# Substitutions in an antibody Fv against an Azospirillum DUF3606 protein

The surface covered by the binder in this study was a helical patch of the DUF3606 domain-containing protein from Azospirillum, where leucine and phenylalanine side chains lay among small and charged residues. The binder was an antibody Fv, numbered here sequentially along each chain. All structures and outcomes were computed, and none was measured.

Target sequence: MEHDDMTKKKGGELEIIARQFGFARDQLSAVADRMERAGFGDLAGEVRLLAGSAQFFLGEFERERGNAPTVEA

Starting design: VH: QVQLQESGPGLVKPSETLSLTCTVSGYSSRRLALWGWIRQPPGKGLEWIGSILTRGITYYNPSLKTRVTISVDTSKNQFSLKLSSVTAADTAVYYCARVKQYWNPRSRHLVFYFDIWGQGTMVTVSS VL: QSALTQPPSASGSPGQSVTISCTGTSSNIGGGAYVSWYQQHPGKAPKLMIYEDSKRASGVPDRFSGSKSGNTASLTVSGLQAEDEADYYCSSVDSSNNAVFGGGTKLTVL

The predicted pose of the binder on its target:
Amino acid sequence: MEHDDMTKKKGGELEIIARQFGFARDQLSAVADRMERAGFGDLAGEVRLLAGSAQFFLGEFERERGNAPTVEA
Amino acid sequence: QVQLQESGPGLVKPSETLSLTCTVSGYSSRRLALWGWIRQPPGKGLEWIGSILTRGITYYNPSLKTRVTISVDTSKNQFSLKLSSVTAADTAVYYCARVKQYWNPRSRHLVFYFDIWGQGTMVTVSS
Amino acid sequence: QSALTQPPSASGSPGQSVTISCTGTSSNIGGGAYVSWYQQHPGKAPKLMIYEDSKRASGVPDRFSGSKSGNTASLTVSGLQAEDEADYYCSSVDSSNNAVFGGGTKLTVL
């Protein structure tokens, strides 16, 4: 289990990254909604694309960390 | 008023590279947009090949990723598909499309769909 | 081998209703992923009909409706008309954020 302790600390950091990424994605969606209501519909659409891209990158990050080898050396 | 038009050779020899261009009108490719390529083998269903954000960030179908390059030329309002090492299995109608993509924070799901399509171009891989 | 399963054909008489199913797995529809539907007439490009499970695209008549429950999404075409004869494809996003399509359903109006 001591071998797994180092892996868990790396895993904890990876979880924090995923959460922060998700928060940023959600904020972009919220900003886009406010921009649309304020009459900036075209730009809101571009910001929505950024939110979708953030989800795409988060999905890639999740896949890569789920496929990471268990051997760190 | 966004319109998409595919262009490129209709016949490609095995092992060569399939190269297609999609010309976008009614929309500036310098504006942030997401564009996609989809193909349909004769008598079969649709397959997403990949997508590109205007500033060059690409998303590829994992099954094709090693053979696919999608690029954008903002000065010409064009984006392109290159598929290397083609075989008869790559014979298909190729469509370009505009992708609508956004995140719904309530449902916590990505919305992803193709709202505008080109007319399609048939590419046959044959010697 | 389509990631989403549709019946290969469906049919109905003019004025009737037809429902086309689209069944996925827990990695896509069953996990709550959104579904879109496309109509394709022979020799033509697909046309978006439904997005976000049940929202109609601009210009699509309200006799087209979409729904989703569990692993299955459904497209219902009511008041069936001759021009509704076409192939219909569902689409979703899998757990890796890849777009996936159903195998298509040929709708015949008789």

The starting Fv could not be placed reliably on the target. Each round was built on, and compared with, the best design up to that point, called the working design.

## Round 1: VH L32F, VH R108D and VL N98S

Once VH L32F, VH R108D and VL N98S were introduced, the predicted interaction weakened. The substitutions enlarged a CDR-H1 side chain, reversed a CDR-H3 charge and shortened a polar CDR-L3 residue. Neither design had a dependable pose, so contacts offered no explanation. The starting design was retained.

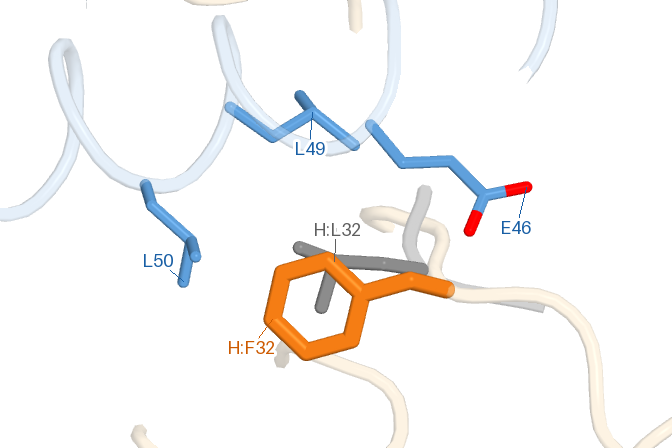
VH L32F near target E46, L49 and L50, with the old side chain gray, the new one orange and target residues blue. Dashes in these pictures mark polar contacts in a single prediction; the discussion ignores those that don't recur across predictions.

## Round 2: VH P105L and VH F112I

VH P105L with VH F112I, compared with the working design, was predicted to enhance affinity. A defined pose emerged, with VH L105 resting against target D26, S29 and A30, while VH I112 made no consistent contact. Replacing proline may have freed the CDR-H3 backbone and supplied a projecting nonpolar group, although the two effects were not separated from that of F112I. Both substitutions were kept.

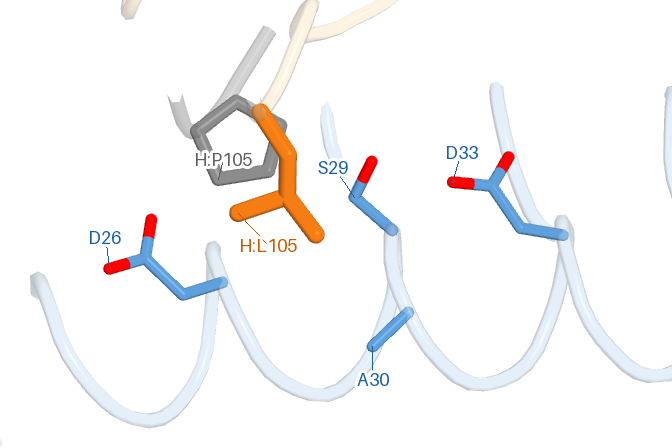
VH P105L beside target D26, S29, A30 and D33.

## Round 3: VH L53Y, VH W103Q and VL N97S

VH L53Y, VH W103Q and VL N97S were predicted to leave the Fv binding far less tightly. VH W103 had packed against target R25, A51 and Q55 and hydrogen-bonded to D26 and, through backbone, to S29. VH L53 had contacted target L49, and VL N97 had hydrogen-bonded to Q55. The variant lost its defined pose and was discarded. Removal of the broad indole ring was a plausible cause, but was not tested alone.

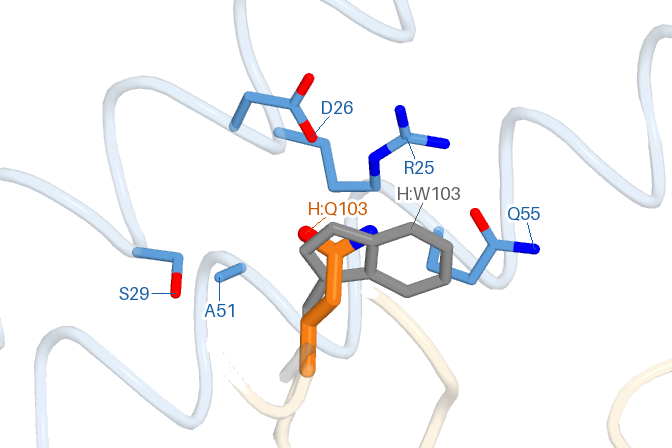
VH W103Q laid onto the earlier design's pose, with target R25, D26, S29, A51 and Q55.

## Round 4: VL N97G

Following VL N97G, the modelled complex was about equally stable. The CDR-L3 asparagine had formed hydrogen bonds to target Q55, including its backbone, whereas glycine made no lasting contact. Those bonds apparently added little, perhaps because water could replace them. The working design was unchanged.

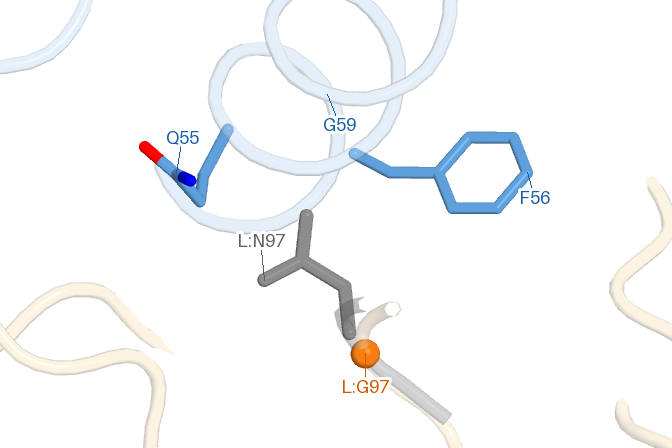
VL N97G near target Q55, F56 and G59.

## Round 5: VH R31L, VH Y59S and VH V99L

With VH R31L, Y59S and V99L in place, the computed interaction weakened. VH R31 had formed a salt bridge with target E46, VH Y59 had hydrogen-bonded to S53 and packed against F56, and VH V99 had grazed L49. The pose became uncertain, possibly through loss of the charge pair, the aromatic contact or both. The set was dropped.

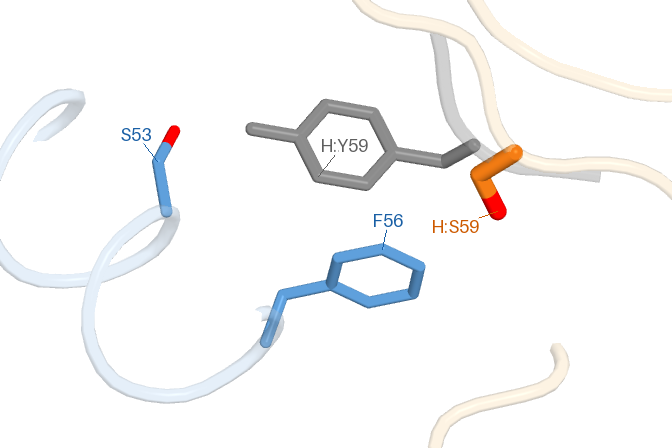
VH Y59S beside target S53 and F56.

## Round 6: VH L105G

VH L105G was predicted to reduce affinity. Glycine removed the side chain that had covered target D26, S29 and A30, and no reliable pose remained. This single substitution suggested that the position needed nonpolar bulk, although glycine may also have loosened the loop. Leucine stayed.

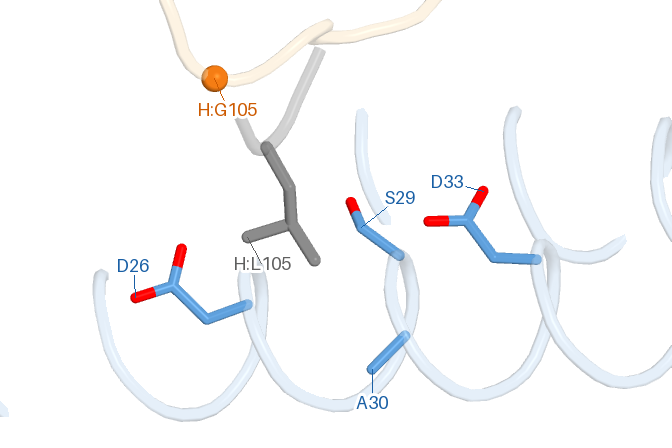
VH L105G beside target D26, S29, A30 and D33.

## Round 7: VH A33R, VH L105P and VL V93A

According to the prediction, VH A33R, VH L105P and VL V93A left the Fv binding less tightly. VH A33 had only brushed target L49, and VL V93 had made no steady contact. Restoring proline removed the leucine that had packed against target D26, S29 and A30, while arginine introduced charge near a hydrophobic residue. Either could have unsettled the pose, and the variant was set aside.

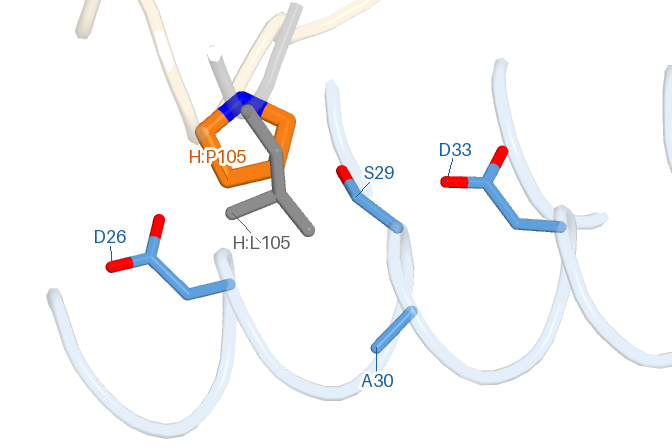
VH L105P beside target D26, S29, A30 and D33.

## Round 8: VH L34D

After VH L34D, the modelled complex was less stable. The CDR-H1 leucine had packed against target L49, and with aspartate the Fv could no longer be placed with confidence. A carboxylate there would probably have shed water without gaining a polar partner. Leucine was retained.

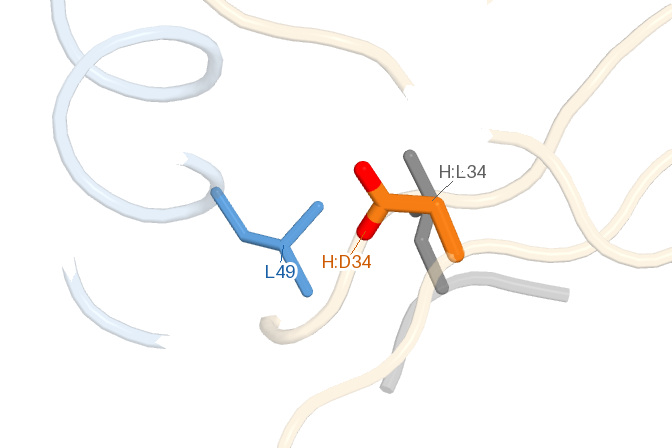
VH L34D beside target L49.

## Round 9: VH L34I and VH I57L

Once VH L34I and I57L were introduced, the predicted interaction weakened. The original side chains had packed against target L49 and F57, respectively, but the variant had no settled pose. Both substitutions preserved size and hydrophobicity, which suggested that branching mattered at one or both sites. Neither was kept.

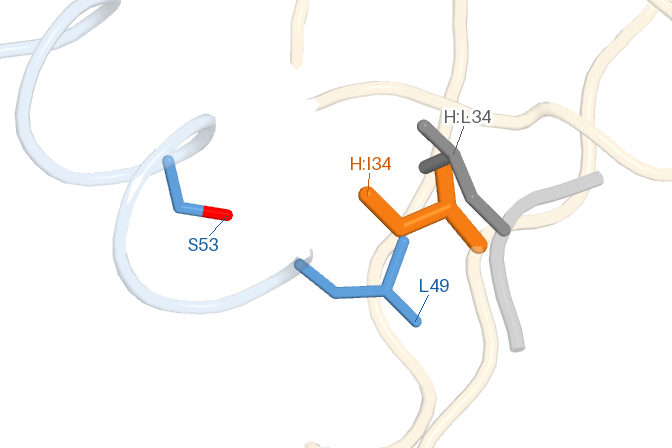
VH L34I near target L49 and S53.

## Round 10: VH Y102S

VH Y102S, compared with the working design, was predicted to enhance affinity. Serine contacted target R48 as tyrosine had, and neighboring VH Q101 gained a hydrogen bond to the backbone of target L49. The smaller side chain may have let CDR-H3 settle more favorably against the helix. It was carried forward.

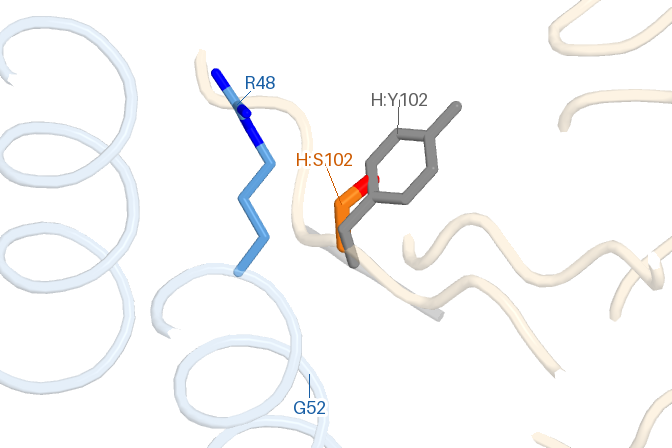
VH Y102S near target R48 and G52.

## Round 11: VH Q101M, VL V93I and VL N97G

VH Q101M, VL V93I and VL N97G were expected to leave the Fv binding more tightly. VH Q101 had touched target G52 and hydrogen-bonded to the L49 backbone. Methionine gave up that bond but packed against L49, G52 and F56, while VH Y59 lost contact with S53.

VL position 93 still made no steady contact. VL N97, by then only grazing target Q55, F56 and G59, became a glycine that brushed F56. The wider nonpolar contact of methionine was a plausible source of the gain, though it was not isolated. All three substitutions were adopted.

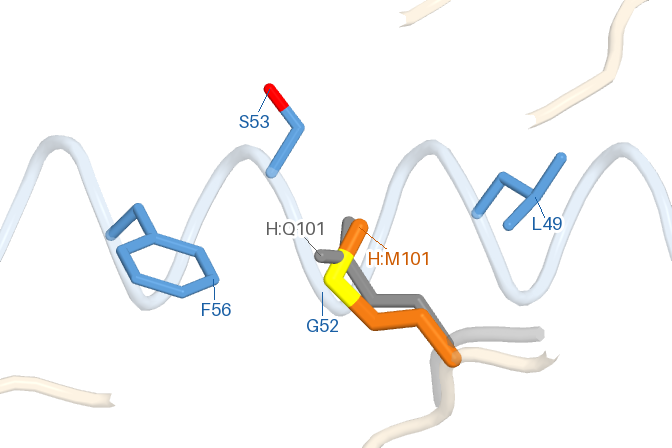
VH Q101M among target L49, G52, S53 and F56.

## Round 12: VH R55L

Following VH R55L, the computed complex was more stable. Neither side chain at this CDR-H2 position touched the target consistently, so the contacts did not explain the gain. Leucine entered the working design.

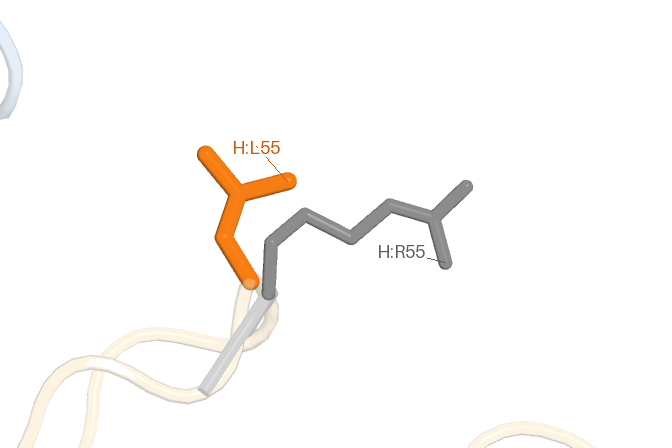
VH R55L, with no target residue close enough to be drawn.

## Round 13: VH L105V

With VH L105V introduced, the predicted interaction persisted essentially unaltered. Valine kept the contact with target D26 but lost those with S29 and A30, and the salt bridge between VH R108 and target D26 disappeared. A shorter nonpolar side chain apparently sufficed, but offered no advantage, so leucine remained.

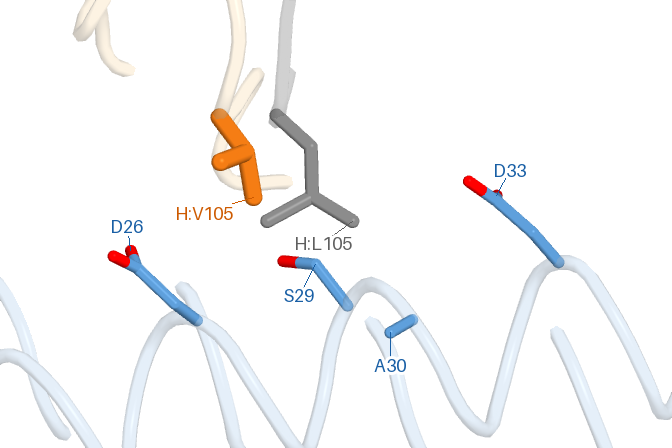
VH L105V beside target D26, S29, A30 and D33.

## Round 14: VH L32V, VH Y59E and VH S102D

VH L32V, Y59E and S102D were predicted to reduce affinity sharply. At VH 32, valine kept a backbone hydrogen bond to target E46 and packing against L49, but lost packing against E46 and L50. VH E59 set a charged side chain against target F56 in place of an aromatic ring, and VH M101 lost contact with L49.

VH D102 gained a salt bridge with target R48, which apparently could not offset the poorer nonpolar fit. The set was discarded.

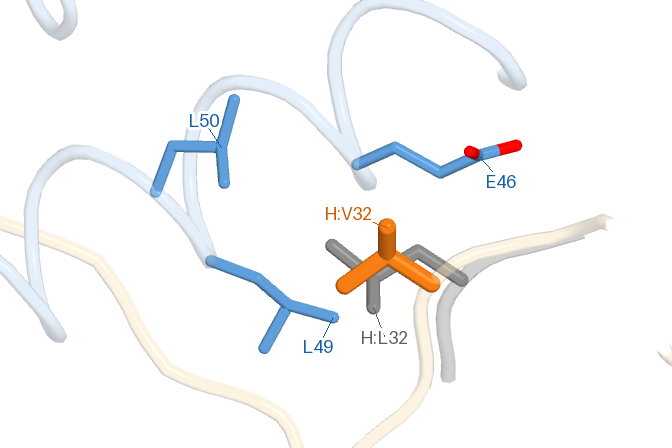
VH L32V beside target E46, L49 and L50.

## Round 15: VH A33Y, VH I57P and VH L105I

In the model, VH A33Y, I57P and L105I left the Fv binding less tightly. VH 33 still grazed target L49, VH 57 still packed against F57, and VH 105 still covered D26, S29 and A30. These unchanged contacts did not account for the loss, and none of the substitutions was kept.

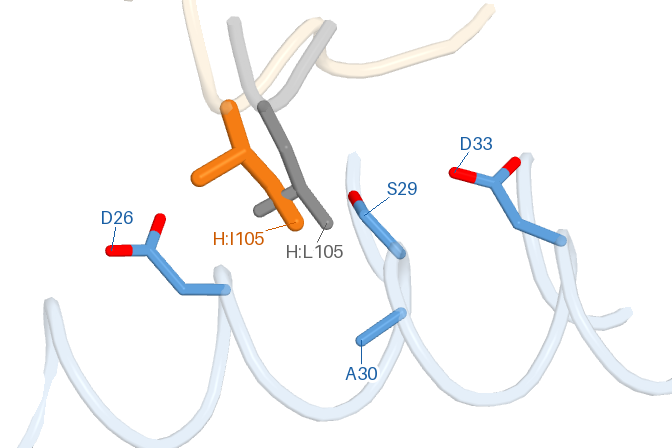
VH L105I beside target D26, S29, A30 and D33.

## Round 16: VH R108A

After VH R108A, the modelled complex was far less stable. The CDR-H3 arginine had formed a salt bridge with target D26, despite lying near the like charge of R25, whereas alanine made no steady contact. Because that bridge had vanished without penalty in round 13, arginine may also have contributed through longer-range attraction or support of the loop. It was retained.

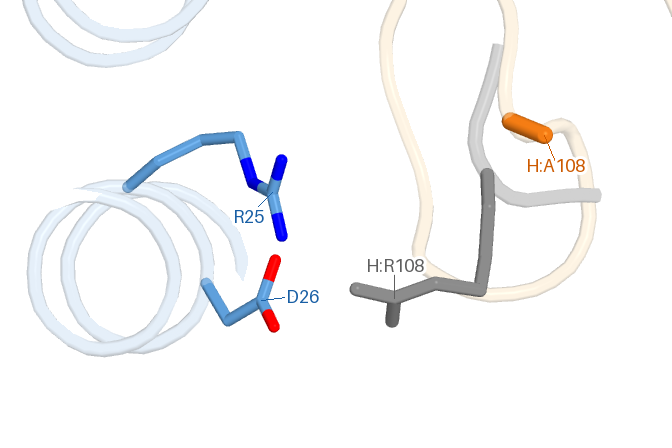
VH R108A near target R25 and D26.

## The resulting design

The best design overall was that of round 12, carrying VH R55L, Q101M, Y102S, P105L and F112I, with VL V93I and N97G. It had a confidently modelled interface and was predicted to bind far better than the starting Fv.

Final design: VH: QVQLQESGPGLVKPSETLSLTCTVSGYSSRRLALWGWIRQPPGKGLEWIGSILTLGITYYNPSLKTRVTISVDTSKNQFSLKLSSVTAADTAVYYCARVKMSWNLRSRHLVIYFDIWGQGTMVTVSS VL: QSALTQPPSASGSPGQSVTISCTGTSSNIGGGAYVSWYQQHPGKAPKLMIYEDSKRASGVPDRFSGSKSGNTASLTVSGLQAEDEADYYCSSIDSSGNAVFGGGTKLTVL

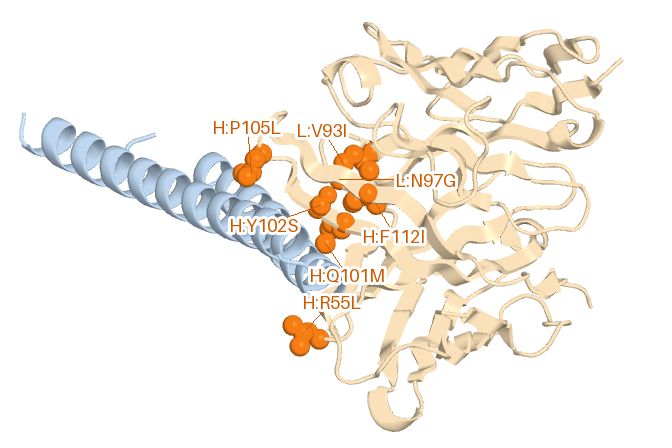
The final complex, with the target pale blue, the binder pale orange and side chains differing from the start as orange spheres.

## What the target wanted from a binder

The predictions favored a hydrophobic center supplied by VH. Leucines at VH 32, 34 and 53 gathered around target L49, and VH M101 spanned L49, G52 and F56. VH Y59, L110 and I112 also packed against target F56, and VH I57 met F57.

Around that center, the models favored a small serine at VH 102 and leucine or valine at VH 105. Arginine at VH 108, near target D26, was strongly preferred to alanine. VH W103, reaching across target R25, D26, S29, A51 and Q55, and VH R31, paired with E46, also appeared worth preserving, although neither was changed alone. Leucine was preferred to arginine at VH 55 for reasons the contacts did not reveal, and the hydrogen bonds of VL N97 were dispensable.

The predictions disfavored aspartate at VH 34, glycine at VH 105 and alanine at VH 108. Combined substitutions further cautioned against proline at VH 105, altered branching at VH 34 and 57, and giving up nonpolar packing for a new salt bridge.